The site on this bacterial GNAT family N-acetyltransferase poses a problem of mixed chemistry. Its strands and loops place arginines and carboxylates beside valines, alanines and a leucine. A binder must cover the nonpolar patches while compensating the charged groups for the water they lose.

Target sequence: MADLTVTRNADAQRYEGRLDGAGGDGPPDLATIAYRLRDDVDPPVIALVHTEVPESLRGEGVGGRLVRQALDDIRSRGERLLPECGFVESWVSEHPDYQDLLQG

Starting binder, a nanobody: QVQLQESGGGLVQAGGSLRLSCAVSGSTSNIFFEDWYRQAPGKQRELVASLARDGFTYYADSVKGRFTITRDNAKNTVYLQMNSLKPEDTAVYYCHAERFDDGARGSWYEYWGQGTQVTVSS

Predicted structure:
């Protein structure tokens, strides 16, 4: 229903997701996937290591939507995925069309 | 919180072999990468080999086919097997680890060993 805006925040080394209108007037709650990029290897490798969805964002599929958009971005950058987070690992196991990212 | 102790360096003739060890201790959960770097005099430190927790490995082109990074999980020790050594492999070799702390903001930490000298004579 609400749009999820996803950004890759290199300074914080995480993907950030926010729903339009979520969180009212206060600071927006963020769903996040922490990562470590190894761009000193070829192809570059990105490990996704911790997913956090605040309670205020639960019930809208935000976690899965965040993972999908992060993996689309990773593919567009030509990076290999290391799913080192249980949430991401489980999501990828259920979505065969994203498993090519594991091969680099 | 994480300590890295290298050993196994020394003097070896060209064509020889050495195995470097890096004992990893402390808060070792959430270590996602363990690496070997090297630094020759007057040069920048360079990545030699990398091992991700899921078993992914990377090798610099200059060492591919000659060096192998492995991990003994029971001993919490990372190894670098170096075969067919050349004088240009002469350097101080450093063990390196990257750890994620999932505290308040989530942070990445890097840890370095003190280094071990490898000298390859022709």
């Amino acid at each position: 229903m609400a749009d999820l805006t996803v950004t890759r925040n290199a300074d914080a080394q995480r993907y950030e997701g926010r729903l339009d209108g979520a969180g009212g007037d206060g600071p927006p709650d963020l769903a996040t996937i922490a990562y470590r990029l190894r761009d000193d290897v070829d192809p570059p490798v990105i490990a996704l290591v911790h997913t956090e969805v605040p309670e205020s964002l639960r019930g809208e599929g935000v976690g899965g939507r965040l993972v999908r958009q992060a993996l689309d971005d990773i593919r567009s950058r030509g990076e290999r995925l290391l799913p080192e987070c249980g949430f991401v690992e489980s999501w990828v196991s259920e979505h065969p069309d994203y498993q090519d990212l594991l091969q680099g | 919180q994480v300590q890295l102790q290298e050993s196994g360096g020394g003097l070896v003739q060209a064509g020889g072999s050495l195995r470097l060890s890096c004992a990893v201790s402390g808060s070792t959960s959430n270590i996602f990468f363990e690496d070997w770097y090297r630094q020759a005099p007057g040069k920048q430190r360079e990545l030699v080999a990398s091992l991700a927790r899921d078993g992914f490995t990377y090798y610099a082109d200059s060492v591919k086919g000659r060096f192998t990074i492995t991990r003994d999980n029971a001993k919490n020790t990372v190894y670098l097997q170096m075969n067919s050594l050349k004088p240009e492999d002469t350097a101080v070799y450093y063990c390196h680890a990257e750890r994620f702390d999932d505290g308040a903001r989530g942070s990445w930490y890097e840890y370095w060993g003190q280094g071990t000298q490898v000298t390859v004579s022709s």

Residues are numbered sequentially along each chain, not by an antibody convention. All structures and binding outcomes here are computational estimates, and none has been measured. Each mutant is built from, and compared with, the best design so far, called the template. Substitutions are always in the nanobody.

At the outset, the nanobody's CDR1 lies against the target's strands, CDR2 reaches target Glu84 and Leu82, and CDR3 covers target Arg36, Val49 and His50.

## Mutant 1: positions 33 and 54

The model suggests that Phe33→Asp + Asp54→His leaves affinity far lower than before. In the template, Phe33 of CDR1 rests against target Arg36, Arg38, Ala47 and Leu82, while Asp54 of CDR2 meets target Glu84. The mutant cannot be placed reliably, so its contacts are unknown. Losing the ring's broad nonpolar surface is a plausible cause, but both positions change together. The template stays.

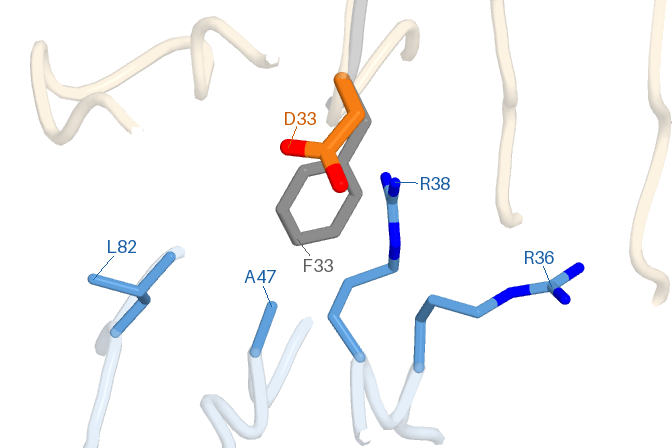
Phe33→Asp laid onto the earlier pose beside target Arg36, Arg38, Ala47 and Leu82, with the old side chain gray, the new orange and target residues blue. Dashes in these pictures mark polar contacts in a single prediction; the description keeps to bonds found in a majority of the models.

## Mutant 2: positions 50 and 58

The predicted effect of Ser50→Ala + Tyr58→Ile is a large improvement. In CDR2, Ala50 gives up serine's hydrogen bond to target Arg38, but framework Tyr37 now makes one. Tyr58 touched target Val41, whereas Ile58 reaches Val45 as well. A branched hydrocarbon probably suits these valines, though neither substitution is tested alone. Both enter the template.

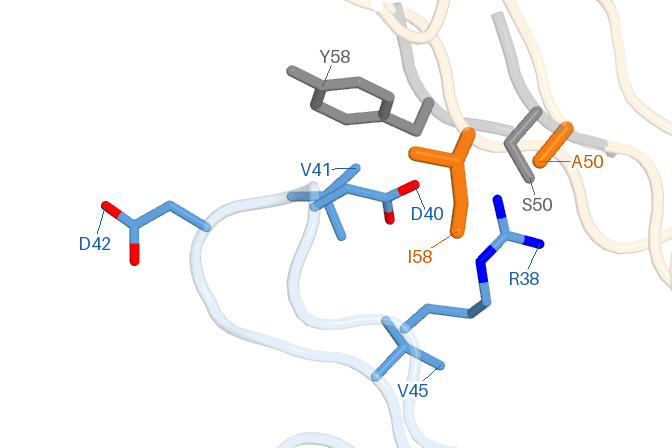
Tyr58→Ile and Ser50→Ala near target Arg38, Val41 and Val45.

## Mutant 3: positions 53 and 54

For Arg53→Asn + Asp54→Tyr, the direction of predicted binding is downward. Asn53, like the arginine before it, only grazes target Glu84. Tyr54 removes a negative charge beside that glutamate but merely brushes target Pro83, Glu84 and Glu89. Looser contact, or the loss of arginine's complementary charge, may outweigh the relief. Neither is kept.

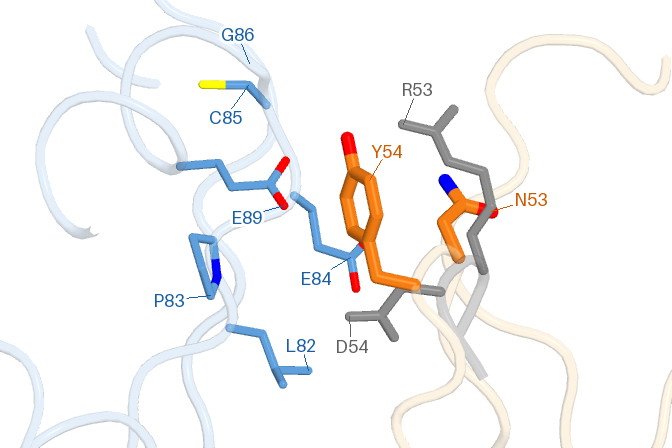
Asp54→Tyr and Arg53→Asn beside target Pro83, Glu84 and Glu89.

## Mutant 4: position 54

The Asp54→Glu mutant is expected to associate about as readily as the template. Both side chains press a carboxylate close to target Glu84, so the extra methylene apparently leaves the repulsion unresolved. Asp54 remains.

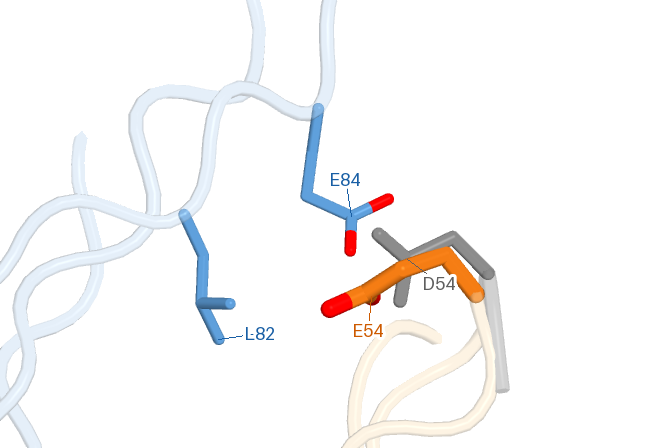
Asp54→Glu next to target Leu82 and Glu84.

## Mutant 5: position 54

Computationally, the nanobody carrying Asp54→Ser compares favorably with the template. The like charge beside target Glu84 disappears, and Ser54 hydrogen-bonds to that residue through both hydroxyl and backbone. This single substitution suggests that a small neutral donor suits the glutamate better than another acid does. Ser54 is carried forward.

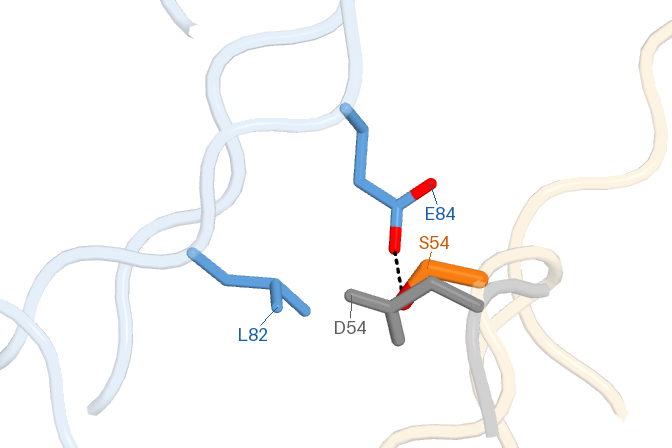
Asp54→Ser next to target Leu82 and Glu84.

## Mutant 6: positions 54 and 56

The model suggests that Ser54→Thr + Phe56→Leu lowers affinity. Thr54 preserves the hydrogen bonds to target Glu84 and adds packing against it. Phe56, in CDR2, spanned target Val45, Leu82 and Gln103, while Leu56 meets Arg80 and Leu82, leaving Val45 to the nanobody's Ile58. Either the altered coverage or threonine's extra methyl could be responsible. The template is unchanged.

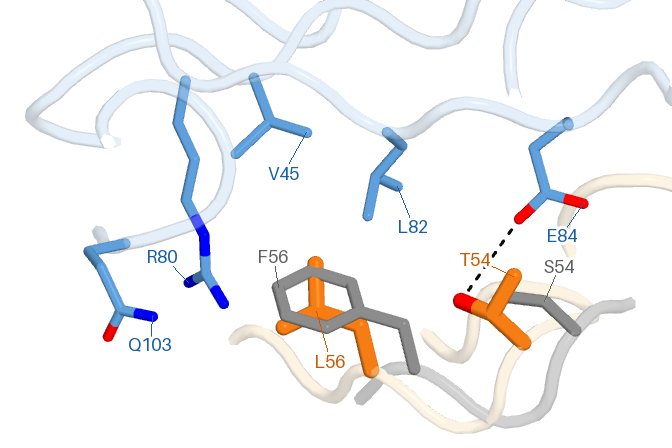
Phe56→Leu and Ser54→Thr among target Val45, Arg80, Leu82, Glu84 and Gln103.

## Mutant 7: positions 56 and 58

The computed effect of Phe56→Leu + Ile58→Ser is a large reduction in binding. Leu56 retains target Val45 and Leu82 but again trades Gln103 for Arg80. Ser58 still touches target Val41, although a small polar group offers a valine little hydrophobic burial, which may explain the steeper fall. A new salt bridge from the nanobody's Arg53 to target Glu84 does not compensate. Both substitutions are dropped.

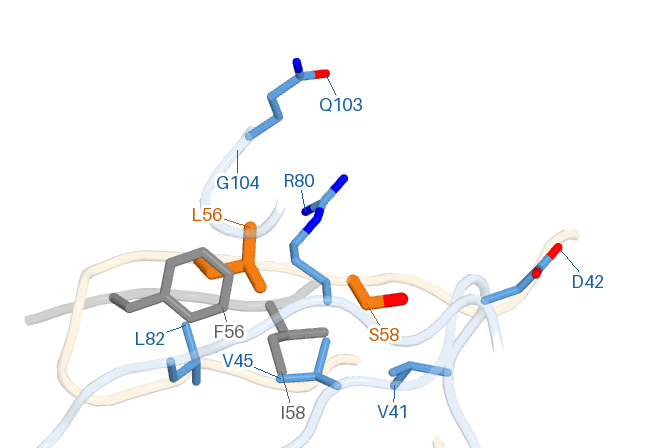
Phe56→Leu and Ile58→Ser near target Val41, Val45, Arg80, Leu82 and Gln103.

## Mutant 8: positions 33 and 58

With Phe33→Thr + Ile58→Val, predicted binding moves sharply downward. Thr33 offers a hydrogen bond to target Arg38 in place of the ring's extensive packing, and the pose shifts. Val58 meets target Val45 and Leu82 instead of Val41, while Ser54 abandons target Glu84 for the backbone of Pro83. Shrinking these side chains seems to unseat their neighbors too. The template stands.

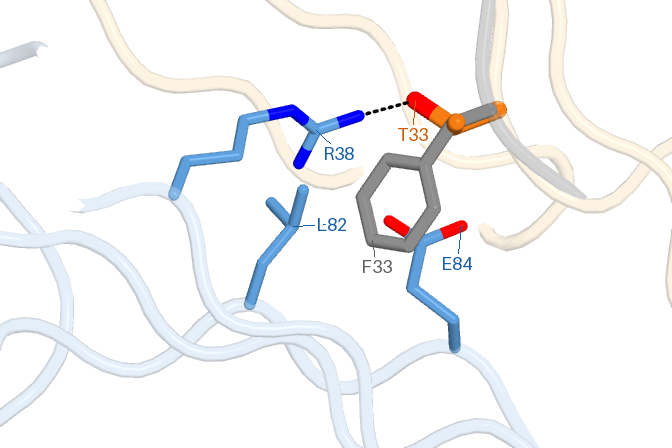
Phe33→Thr near target Arg38, Leu82 and Glu84, with the old binder laid onto the new pose.

## Mutant 9: positions 52 and 98

The Ala52→Ser + Glu98→Ser mutant is predicted to associate more readily than the template. In CDR2, Ser52 turns a marginal contact with target Glu84 into a hydrogen bond. In CDR3, Ser98 surrenders salt bridges to target Arg36 and Arg38, and Phe33 also loses touch with target Leu82. The new hydroxyl at 52 may drive the gain, or those salt bridges may not have repaid the cost of desolvating Glu98. Both serines join the template.

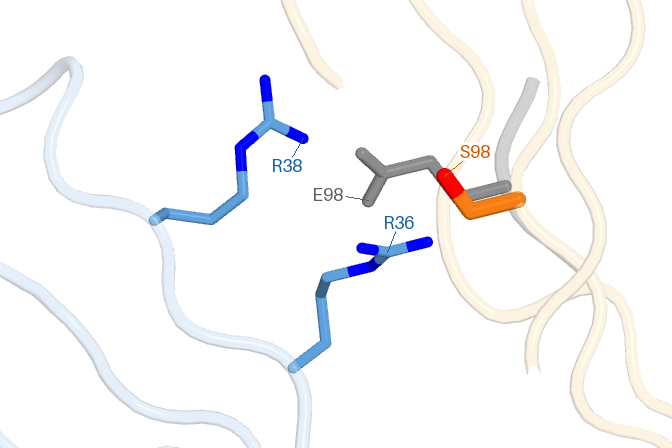
Glu98→Ser beside target Arg36 and Arg38.

## Mutant 10: position 33

In the calculation, the nanobody carrying Phe33→Leu binds far less favorably than the template. Leucine keeps target Arg38 but misses Arg36 and Ala47, and the nanobody's Phe32, Leu47 and Phe56 each lose contact as well. This isolated change suggests that hydrophobicity alone is insufficient: a flat ring can lie along arginines and may brace the surrounding interface. Phe33 stays.

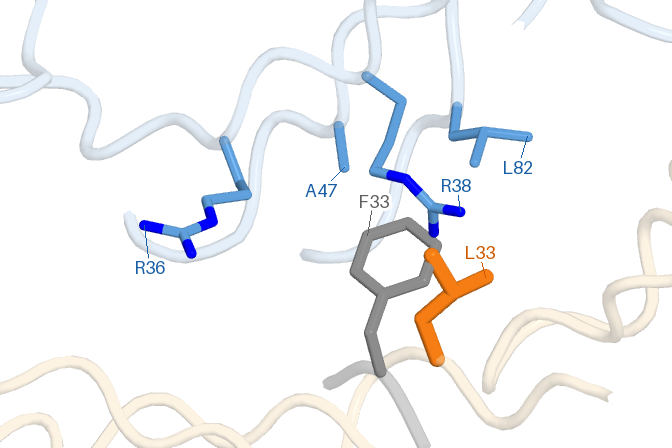
Phe33→Leu among target Arg36, Arg38, Ala47 and Leu82.

## Mutant 11: positions 32, 56 and 110

The model suggests that Phe32→Ile + Phe56→Ile + Glu110→Asp raises affinity. Ile32, in CDR1, keeps target Val49 and Glu84. Ile56 holds target Leu82 and Gln103 but releases Val45, and Asp110, in CDR3, preserves the salt bridge to target Arg36. Elsewhere, Phe33 regains target Leu82, and Tyr37 hydrogen-bonds to target Arg38 and Asp40. Smaller side chains may let the surfaces settle together, though no one substitution can be credited. All three are adopted.

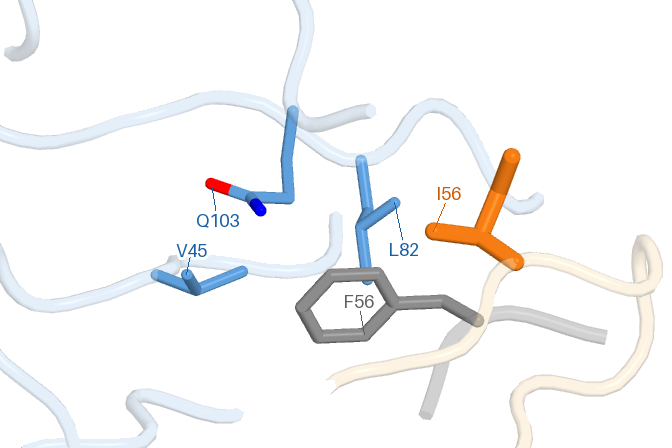
Phe56→Ile near target Val45, Leu82 and Gln103.

## Mutant 12: positions 100 and 105

The predicted effect of Phe100→Tyr + Arg105→Tyr, both in CDR3, is neutral. Either ring at 100 covers target Ala34, Val49 and His50. Arg105 only skimmed target Arg14, and Tyr105 finds no lasting partner, so little changes at the interface. The template is retained.

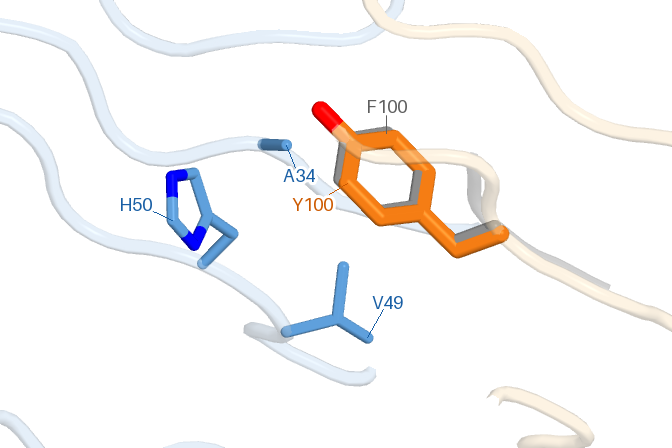
Phe100→Tyr against target Ala34, Val49 and His50.

## Mutant 13: position 35

For Asp35→Phe, the computed trend in binding is steeply downward. The CDR1 salt bridge to target Arg38 gives way to simple packing, while Phe33 loses that arginine and Ile56 loses target Gln103. The added ring probably crowds the site and leaves Arg38 without its countercharge. Asp35 is kept.

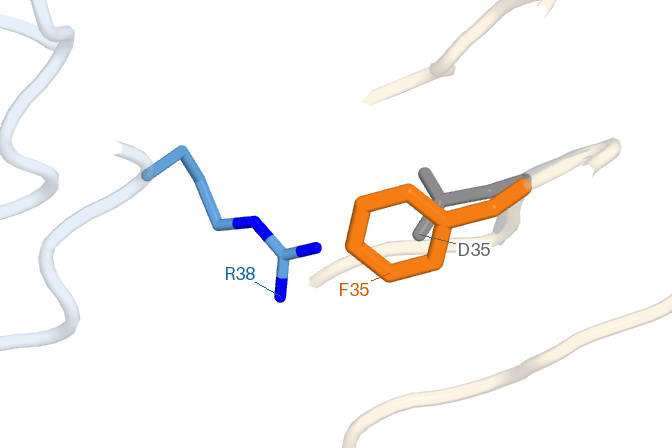
Asp35→Phe beside target Arg38.

## Mutant 14: positions 33, 50 and 54

The Phe33→Gly + Ala50→Ser + Ser54→Tyr mutant is expected to associate far less readily than the template. Glycine vacates the patch formed by target Arg38, Ala47 and Leu82, and Ser50 makes only glancing contact. Tyr54 spreads over target Glu84, Cys85, Gly86 and Glu89 and bonds to the Gly86 backbone, but the hydrogen bonds to Glu84 and Arg53's salt bridge vanish. New peripheral contacts apparently cannot replace these losses. None is carried forward.

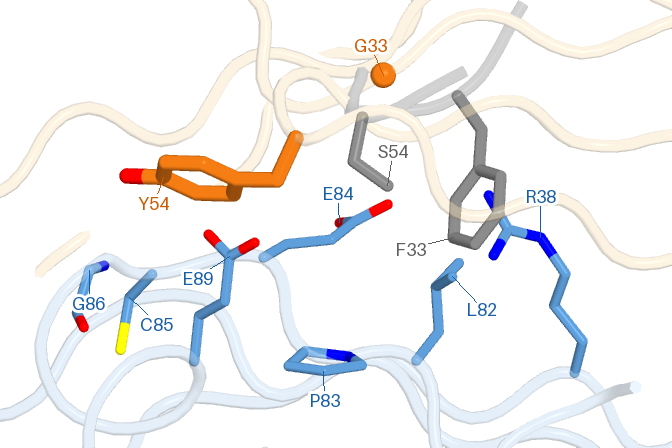
Ser54→Tyr and Phe33→Gly near target Arg38, Leu82, Glu84, Gly86 and Glu89.

## Mutant 15: positions 54 and 110

Computationally, the nanobody carrying Ser54→Asp + Asp110→Glu compares very unfavorably with the template. Asp54 replaces hydrogen bonding with a negative charge near target Glu84 and Glu89. Glu110 still pairs with target Arg36, although the hydrogen bond that Ser98 makes to it in the template is lost. Mutant 5 points to position 54 as a likely contributor. The template holds.

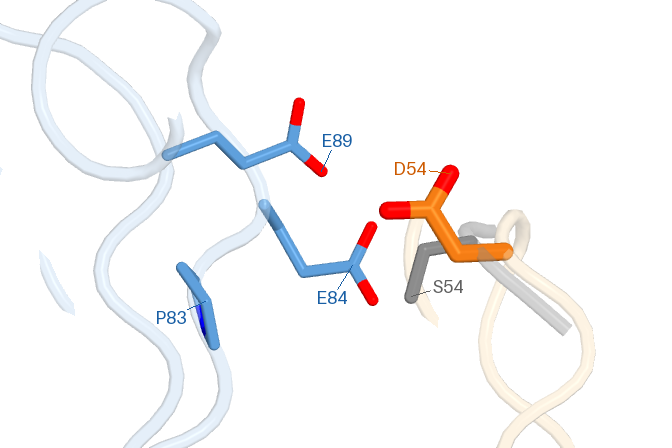
Ser54→Asp beside target Pro83, Glu84 and Glu89.

## Mutant 16: positions 98, 100 and 102

The model suggests that Ser98→Arg + Phe100→Tyr + Asp102→Leu leaves affinity much lower. Arg98 exchanges a hydrogen bond to target Arg36 for a positive charge close to Arg36 and Arg38. Tyr100 keeps the ring's contacts, as in mutant 12, and Leu102 lies against target His50 as aspartate did. Charge repulsion is therefore the likeliest explanation. All three are discarded.

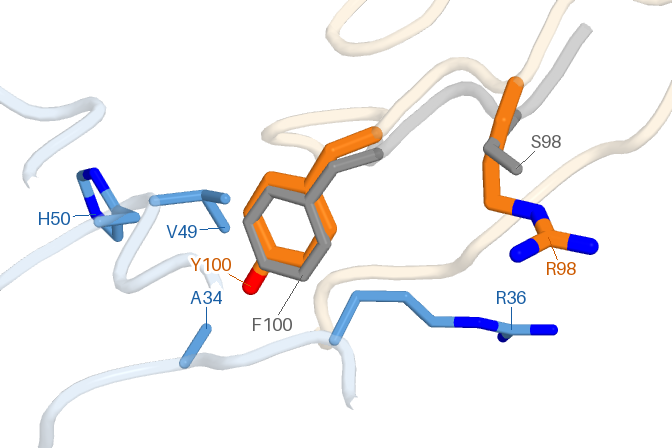
Phe100→Tyr and Ser98→Arg near target Ala34, Arg36, Val49 and His50.

## Mutant 17: positions 33, 100 and 102

The modelled effect of Phe33→Leu + Phe100→Asn + Asp102→Glu is a large reduction in binding. The nanobody adopts a different pose, with Leu33 against target Leu82 and Glu84. Asn100 bonds to the backbone of target Val49 instead of covering the Ala34, Val49 and His50 patch, and Glu102 leaves His50. Removing both rings plausibly unmoors the binder, but Phe33→Leu was already costly alone. The template is unaltered.

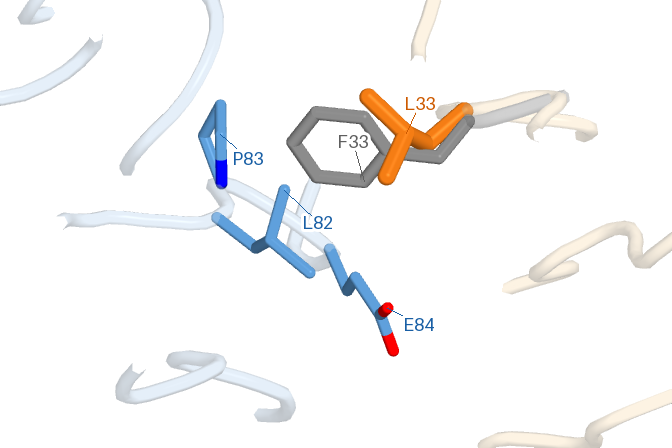
Phe33→Leu near target Leu82, Pro83 and Glu84, with the old binder laid onto the new pose.

## Mutant 18: positions 35 and 54

With Asp35→Glu + Ser54→Leu, predicted binding falls sharply. Glu35 maintains the salt bridge to target Arg38, though Tyr37 loses its hydrogen bond to target Asp40. Leu54 sets hydrocarbon against target Glu84, whose hydrogen bonds to this position disappear. An unsatisfied carboxylate is a likely penalty, and the longer acid at 35 may add to it. Neither is adopted.

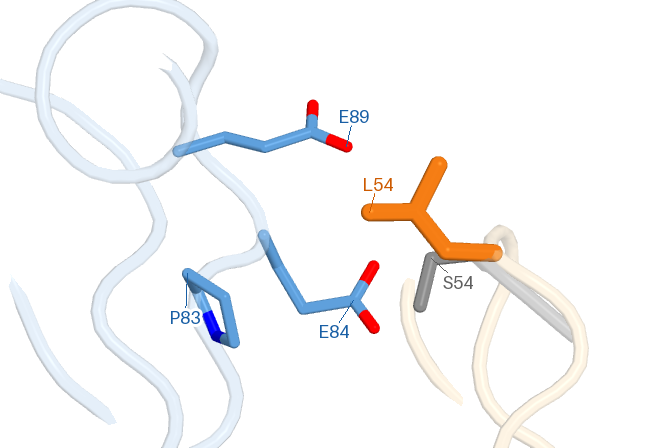
Ser54→Leu beside target Pro83, Glu84 and Glu89.

## The resulting design

The best design overall is mutant 11, predicted to bind far better than the starting nanobody, with a confidently modelled interface. It carries Phe32→Ile + Ser50→Ala + Ala52→Ser + Asp54→Ser + Phe56→Ile + Tyr58→Ile + Glu98→Ser + Glu110→Asp.

Final sequence: QVQLQESGGGLVQAGGSLRLSCAVSGSTSNIIFEDWYRQAPGKQRELVAALSRSGITIYADSVKGRFTITRDNAKNTVYLQMNSLKPEDTAVYYCHASRFDDGARGSWYDYWGQGTQVTVSS

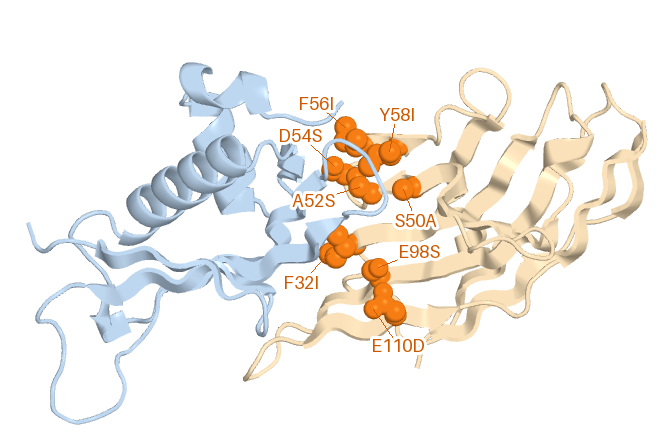
The whole final complex, target pale blue and binder pale orange, with side chains that differ from the start shown as orange spheres.

## What the target wants

The predictions favor phenylalanine at binder position 33, over target Arg38, Ala47 and Leu82, and aspartate at 35 to pair with Arg38. Around target Glu84, they favor small hydroxyl donors, clearly at 54 and possibly at 52, with Arg53 supplying a countercharge. Target Arg36 is met by binder Ser98 and Asp110.

The nonpolar patches are served by binder isoleucines at 32, 56 and 58, each introduced alongside other changes, and by phenylalanine or tyrosine at 100. Binder Trp108, against target Gln13, Tyr35, Arg36 and Val49, is never varied, so its importance is untested.

The predictions argue against smaller side chains at 33 or a ring at 35 and, less directly, against an arginine at 98, a serine at 58 or bulky groups at 54. They also disfavor an acid at 54, where the target's glutamate appears to want a hydrogen-bond donor.